User: Which surface of bacterial ribulose-phosphate 3-epimerase does this minibinder cover?

Target: MTIIAPSLLAADFMNLGEEIKRLEKAHDIWLHLDIMDGHYVPNLTFGAPVLKEISQYTSHKLDAHFMVTNPEDYLDDFAKLNIHNFTFHWEAVTHQDSFIQKAKKVFPSVGISLNPATPIEVIPEYILEKIDLILIMTVNPGFGGQSFIEGCKNKIDKLAQLRSKHSYSFQIQVDGGIKDSNASELIKLGADNLVAGSYIFGSKEKKYVEQIESLRN

Starting binder: GLKDLIELRDQIIRMREHIAKFARQIGDSKLGQAELEQRKKQLVFTMRVFEKLTKEYIKEVLSQ

A model of the two together, with the target as the first chain:
């Protein structure tokens, strides 16, 4: 069953409790939280106190994506929260193997994200054997006239083939412009986990569970 | 206790700096109307969490 990860950045933060309550009956979802420090990426989002507040609204698994220059500094603050998945950017860490070992002692699932220009081949096989998740970022927001960067689809396909060939167990997560019109293809390429923001939270009828199910076919 | 006061103090300091930077980005950037409104709501939510944190800090100070 494909995991759907609603991205809370697209939710109505003035009514966040109600937004999350509309997800209560959804199954096999992770609540996706983007942690941005304003240095690794231009935007600034949340720290641990805000994430702690968000966690009090739900029993769903929390999926934290750290777009920060120093992910190791976040382990202690976020270890006290009930975070299920901790994803960091490969390029932000000098000693990736050591960091992954530390993170796996704290979180049930540890993931790696790659910037669009970073090829999957930078990840050595001994890390592919132990990592829990690889996040592939796609781009081009909007609906209907949009296209995914073809290289991003190639990364998904290559990772799925490597996983199958070597019996690795990592999840393939995809984030960027996910809608009902493209979800089926991404799943067929090998994606296990789809991050969606405005497709879910931007729906006028606020039937979030229906929007989530539409991504699963 | 003293450990709790130090932790709350440090969280308050970091969150105040975060809020200031957040508010500046909203004020200085040329965001589209929809994005600006969304970012304002996120800032307000963050400020409400900060309010809760400062109330907790005051309570801890008074209990010493």
């Amino acid at each position: 069953m494909t995991i759907i990860a609603p991205s809370l950045l697209a939710a109505d933060f003035m009514n966040l409790g109600e937004e999350i309550k509309r997800l209560e009956k959804a199954h096999d979802i992770w609540l996706h939280l983007d942690i941005m420090d304003g240095h690794y990426v231009p935007n600034l989002t949340f720290g641990a106190p805000v994430l702690k507040e968000i966690s009090q609204y739900t029993s769903h698994k929390l999926d934290a994506h750290f777009m920060v220059t120093n992910p190791e500094d976040y382990l202690d603050d976020f270890a006290k929260l009930n975070i299920h998945n901790f994803t960091f950017h490969w390029e932000a860490v000098t000693h990736q193997d050591s960091f992954i070992q530390k993170a796996k002692k704290v979180f049930p699932s540890v993931g790696i994200s790659l910037n669009p220009a970073t090829p999957i081949e930078v990840i050595p096989e001994y890390i592919l054997e132990k990592i829990d998740l690889i996040l592939i970022m796609t781009v081009n927001p909007g609906f209907g006239g949009q296209s995914f960067i073809e290289g991003c689809k190639n990364k998904i396909d290559k990772l799925a083939q490597l996983r199958s060939k070597h019996s690795y167990s990592f999840q393939i997560q995809v984030d960027g412009g996910i809608k009902d019109s493209n979800a089926s293809e991404l799943i067929k390429l090998g994606a296990d986990n789809l991050v969606a923001g405005s497709y879910i939270f931007g729906s006028k009828e606020k039937k979030y569970v229906e929007q989530i199910e539409s991504l699963r076919n | 206790g003293l450990k709790d006061l130090i932790e709350l103090r440090d969280q308050i300091i970091r969150m105040r700096e975060h809020i200031a930077k957040f508010a500046r980005q909203i004020g200085d950037s040329k965001l589209g109307q929809a994005e600006l409104e969304q970012r304002k709501k996120q800032l307000v939510f963050t400020m409400r969490v900060f309010e809760k944190l400062t109330k907790e800090y005051i309570k801890e100070v008074l209990s010493q």

Expert: It covers a largely hydrophobic patch formed by the target's F13, M14, loop residues P42 to F46, and the helix carrying P49, V50 and E53. Binder helix 1 lies along the loop, while helix 2 sets F45 into the patch. All structures and outcomes here are computed, with no experimental check.

User: For the first trial, is the binder with M15→T/K41→M/Q42→N better, worse or the same?

Expert: Far worse, by prediction, with no reliable placement. In the parent, M15 rests on target P49, K41 pairs with target D12, and Q42 hydrogen-bonds to target L9's backbone. Removing the charge and shortening the other side chains may weaken all these contacts.

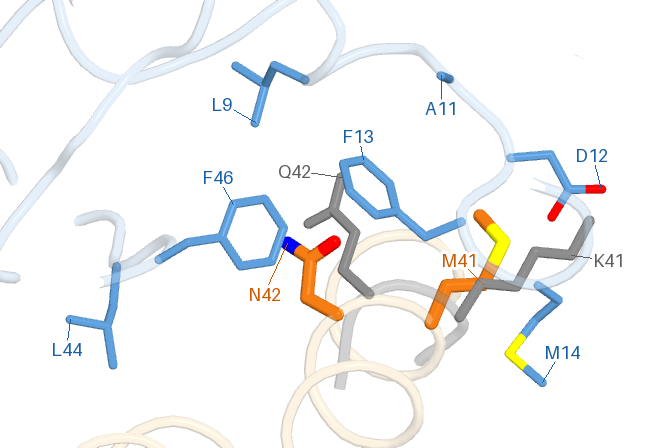
K41→M/Q42→N near target L9, D12 and M14, with old side chains gray, new ones orange and target residues blue. Each close-up shows one of several predicted models, with close polar atoms joined by dashes; the text goes by what most predictions agree on, which may be fewer bonds.

User: How does R14→N/V44→F/F45→V/T46→M alter recognition?

Expert: Predicted recognition worsens greatly, leaving the pose uncertain. Asparagine cannot keep R14's salt bridge to target D77, and valine probably underfills F45's site among target F13, L16, V50 and Y57. The mutations come together, so blame cannot be assigned.

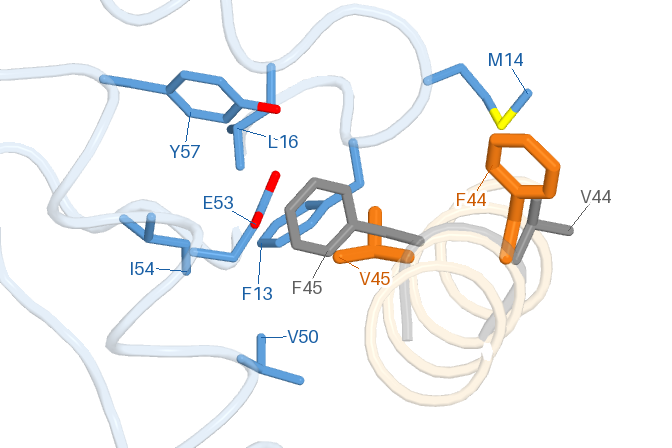
F45→V/V44→F overlaid on the parent's pose, near target F13, M14 and V50.

User: Is F22→Y/F45→Y/R48→L harmful or helpful?

Expert: Very harmful, apparently: the prediction finds no convincing pose. Binder F22 and R48 only graze the target, which casts suspicion on position 45, where tyrosine brings a hydroxyl into hydrophobic surroundings.

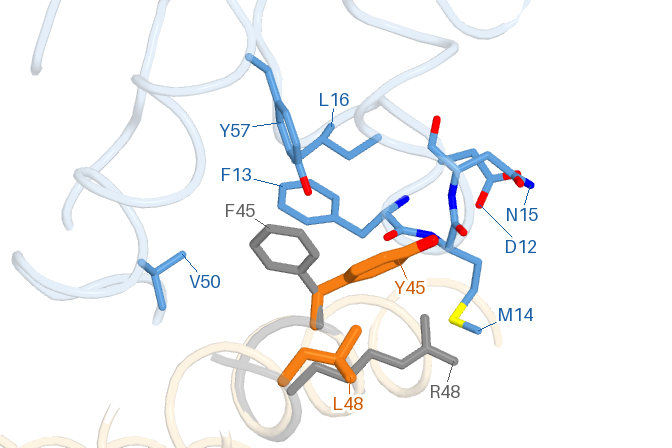
F45→Y/R48→L overlaid on the parent's pose, near target F13, M14 and Y57.

User: Does H18→P/F22→Y/R39→H/V49→Q undermine what the parent does well?

Expert: Yes, severely, and the modelled placement becomes unreliable. The parent's H18 hydrogen-bonds to target T45's backbone, and R39 to target L44's. Both bonds are at risk, and proline may also distort helix 1.

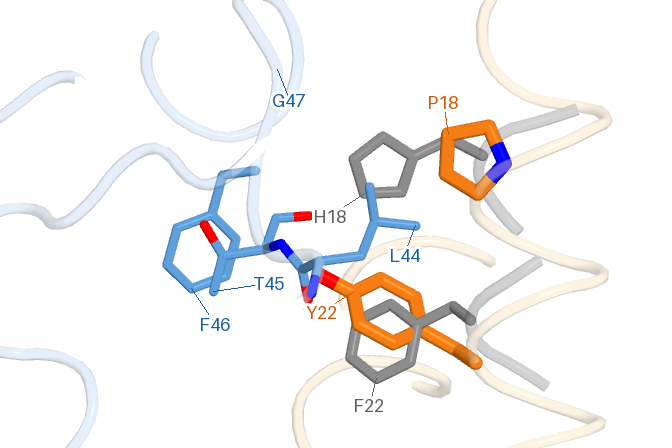
H18→P/F22→Y overlaid on the parent's pose, beside target L44 to G47.

User: Should F22→Y/Q25→H/R39→P/V49→W be considered a gain-of-binding variant?

Expert: No, it is predicted to lose heavily, without a settled pose. Proline removes R39's hydrogen-bonding side chain and may bend helix 2. Tryptophan could crowd the space V49 occupies against target P49, V50 and E53.

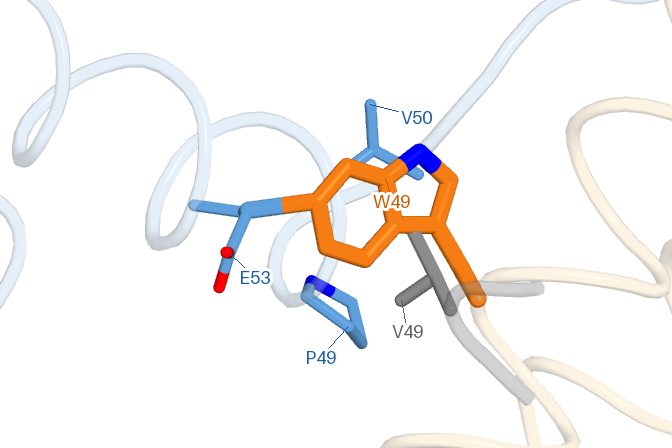
V49→W beside target P49, V50 and E53.

User: Quick sanity check on M15→A/H18→F/K21→F/Q25→S: gain, loss or wash?

Expert: A predicted loss, with the docking uncertain. Phenylalanine cannot reproduce H18's hydrogen bond to target T45, and serine may fall short of target P42's backbone, which Q25 reaches.

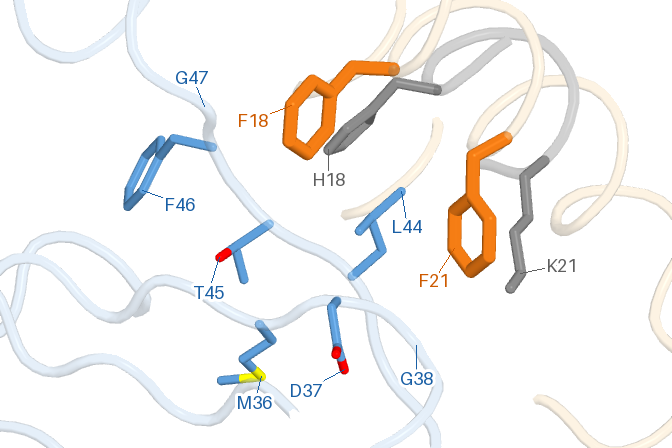
H18→F/K21→F near target L44, T45 and F46.

User: How does M15→F/R39→I/R48→I/K52→H compare with the parent?

Expert: Far worse in the prediction, and no pose is trustworthy. The parent's R39 bonds to target L44's backbone, and K52 pairs with target E53. Isoleucine and a mostly neutral histidine are probably poor substitutes.

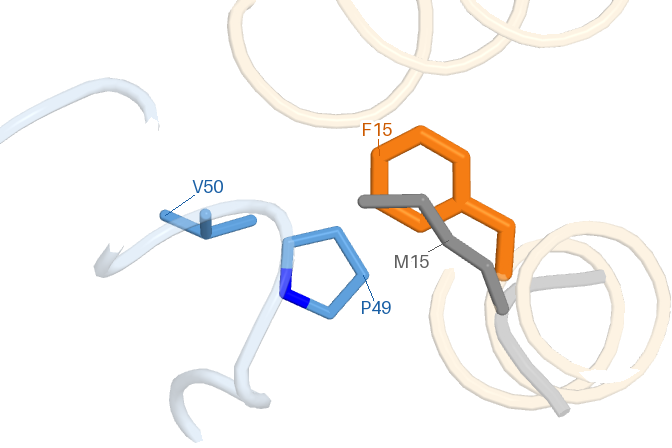
M15→F overlaid on the parent's pose, beside target P49 and V50.

User: What does Q11→L/R24→K/Q42→T/F45→Y do to recognition?

Expert: Modelled recognition worsens sharply, with no dependable placement. Binder Q11 and R24 have no lasting contacts to lose, so the likelier causes are Q42 and F45, which both lie against target F13.

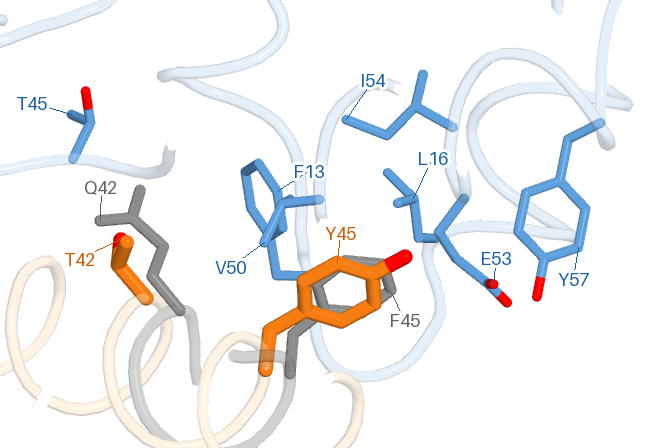
F45→Y/Q42→T near target F13, T45 and V50.

User: Does H18→Y/K41→N/Q42→L/K52→H help or harm?

Expert: It is predicted to harm, leaving the pose unresolved. Replacing the lysines probably sacrifices salt bridges to target D12 and E53, and leucine cannot make Q42's hydrogen bond to target L9.

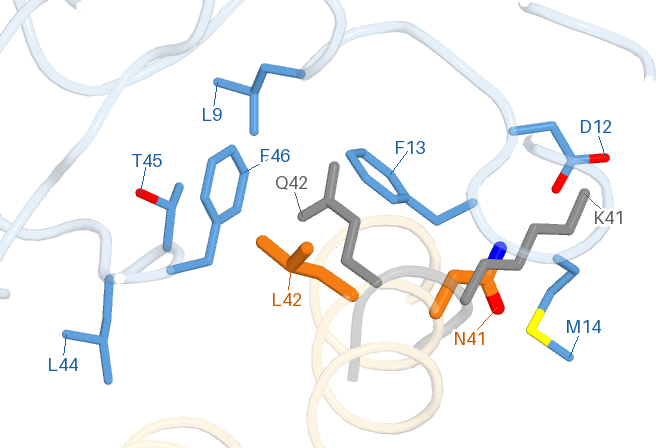
Q42→L/K41→N near target L9, D12 and F13.

User: Does K21→E/K41→E/F45→I/T46→V undermine the parent?

Expert: Yes, badly, with no credible computed pose. Glutamate at binder position 41 would face the like charge of target D12, and isoleucine lacks F45's broad ring. The starting design remains the parent.

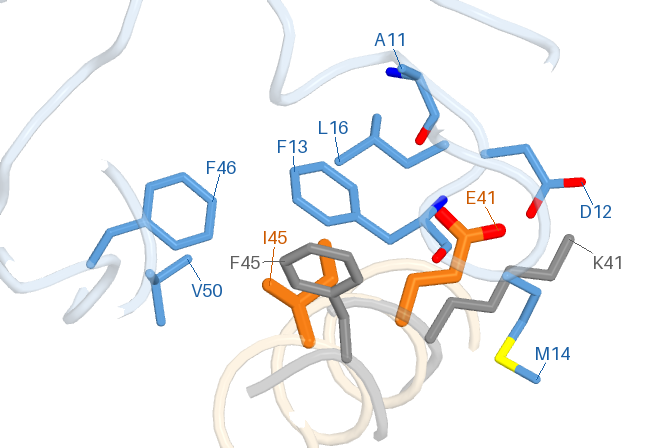
F45→I/K41→E overlaid on the parent's pose, near target D12, F13 and V50.

User: Does Q11→F/M15→K/E51→R count as a gain of binding?

Expert: Yes, a large predicted gain, making it the new parent. Where Q11 had no stable contact, F11 lies against target L44, T45 and F46. Binder position 15 trades packing on target P49 for a hydrogen bond to target L44's backbone, while R51 makes no lasting contact.

The pose shifts too. Binder K3 replaces R14 as target D77's partner, and binder D4 and E7 settle against target P49. E7's salt bridge to target K80 and H18's bond to target T45 disappear. A better grip on the loop plausibly explains the gain, though no mutation is isolated.

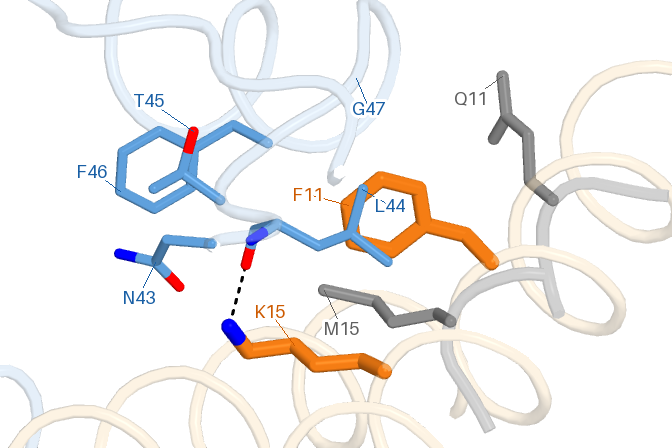
Q11→F/M15→K beside target L44, T45 and F46, with the old binder overlaid on the new pose.

User: R9→K/Q42→M/T46→I/T54→S: gain, loss or wash?

Expert: A predicted gain, and this variant becomes the parent. Q42 packed only against target F13, whereas M42 also reaches target T45 and F46. I46 keeps the contact with target V50 using a greasier side chain, and binder positions 9 and 54 stay clear. Added hydrophobic packing seems to outweigh binder R39's lost hydrogen bonds to target P42 and N43.

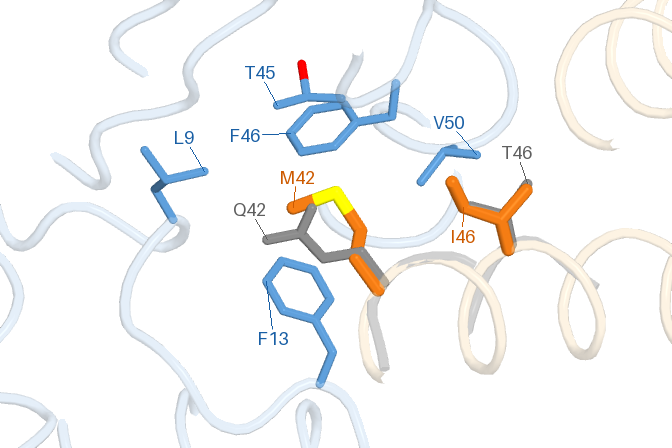
Q42→M/T46→I near target F13, T45, F46 and V50.

User: Is K3→L/D4→E/H18→Y/E35→I better, worse or the same?

Expert: Worse, as predicted. Binder position 3 loses its salt bridge to target D77, and position 35 leaves target F143. E4 still touches target P49, but binder E7 and L8 no longer do. Y18 gains a hydrogen bond to target G38's backbone and trades target L44 for P42 and N43, apparently too little compensation.

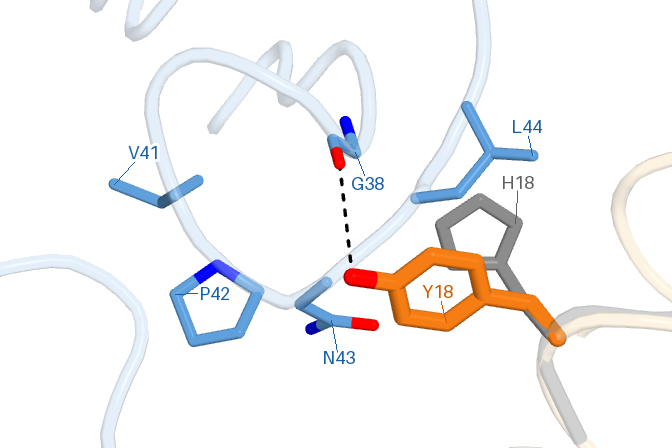
H18→Y near target G38, P42 and N43.

User: How does E7→F/E35→N/K52→N change recognition?

Expert: Predicted recognition worsens greatly, and the pose becomes doubtful. Replacing E7 removes a like charge near target D77, but a ring may fit poorly against target P49. The asparagines also forfeit K52's salt bridge to target E53 and perhaps E35's contact with target F143.

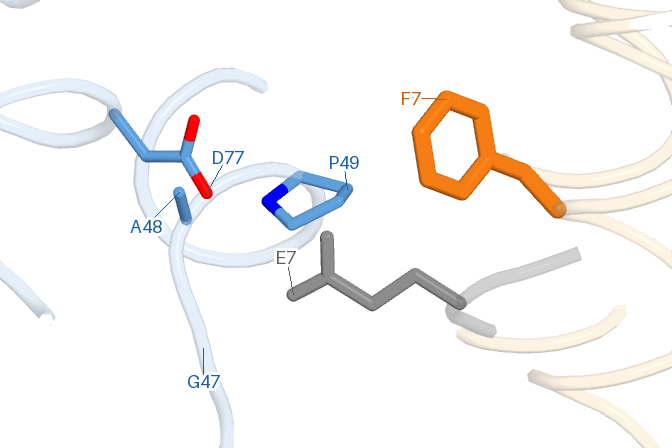
E7→F overlaid on the parent's pose, near target P49 and D77.

User: Is K3→M/E7→P/M42→Y/V44→R helpful or harmful?

Expert: Very harmful in the prediction, with no reliable docking. Methionine cannot keep K3's pairing with target D77, and proline may disturb helix 1. Tyrosine and arginine may be too bulky where M42 and V44 meet target F13 and M14.

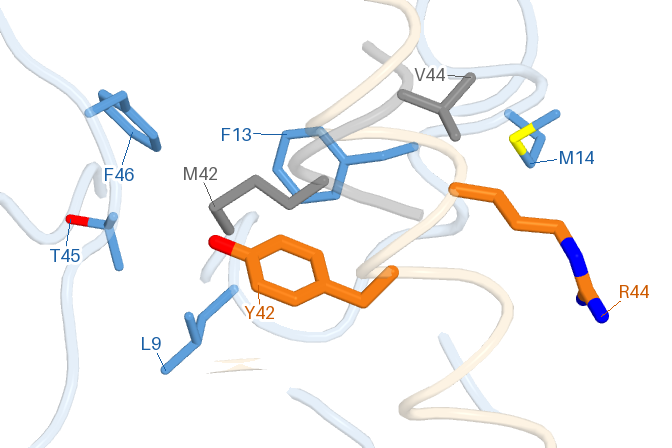
M42→Y/V44→R overlaid on the parent's pose, near target F13, M14 and F46.

User: Does M42→Q/I46→T/M47→K/R48→K undercut the parent?

Expert: Yes, predicted binding weakens. Q42 keeps target F13 but loses T45 and F46, while binder T46 still touches target V50. Position 47 stays clear, and K48 loses arginine's hydrogen bond to target M14's backbone. This supports the hydrophobic pair at binder positions 42 and 46, without separating it from the other mutations.

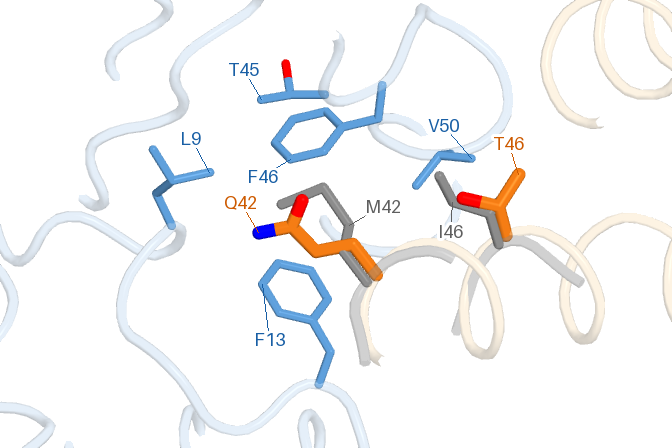
M42→Q/I46→T near target F13, F46 and V50.

User: Is R14→K/K15→A/R39→L a gain-of-binding variant?

Expert: No, it is predicted to lose a great deal. Binder positions 14 and 15 give up hydrogen bonds to the backbone of target D37 and L44, and position 39 loosens against target N43. All three now merely brush the loop. New contacts from binder H18 to target N43 and binder F22 to target F143 do not appear to compensate.

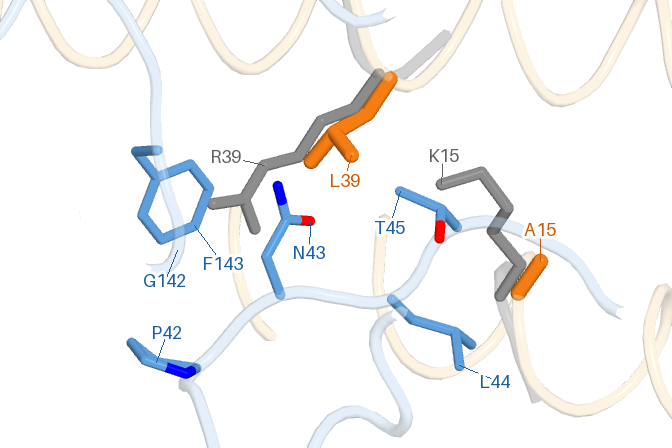
R39→L/K15→A near target N43, L44 and F143.

User: And F11→Y/I46→M/R48→Q: gain, loss or wash?

Expert: A predicted wash, so the parent stays. Y11 preserves the ring's packing on target L44, T45 and F46 and adds G47. M46 only skims target V50, and Q48 loses the hydrogen bond to target M14. Either these contacts matter little or the changes offset one another.

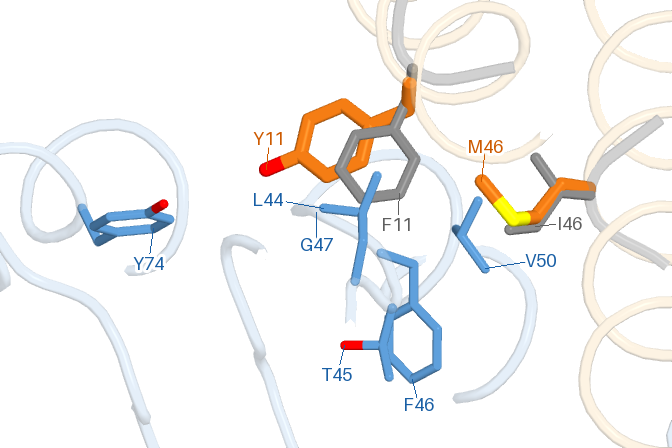
F11→Y/I46→M near target L44, F46, G47 and V50.

User: Which design is best overall?

Expert: The one carrying Q11→F/M15→K/E51→R and R9→K/Q42→M/T46→I/T54→S. It is predicted to bind far better than the start, with a confidently modelled interface.

Final binder: GLKDLIELKDFIIRKREHIAKFARQIGDSKLGQAELEQRKKMLVFIMRVFRKLSKEYIKEVLSQ

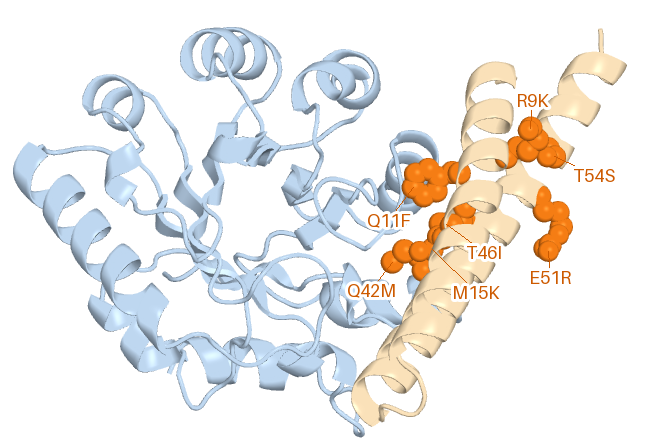
The final complex, with the target pale blue, the binder pale orange and side chains differing from the start as orange spheres.

User: What does this target want from a binder?

Expert: The predictions favor a hydrophobic center: an aromatic ring at binder position 11 against target L44 to F46, methionine at 42 spanning target F13 and F46, and phenylalanine at 45 among target F13, L16, V50, I54 and Y57. Isoleucine at 46 suits target V50, though methionine seems tolerable.

Around that center, they favor long, positively charged side chains: binder R14 and K15 bonding to the loop's backbone, and K3 and K52 pairing with target D77 and E53. They disfavor replacing F45, putting proline in the helices, and stripping those polar anchors. Because mutations always come in groups, each preference is an inference.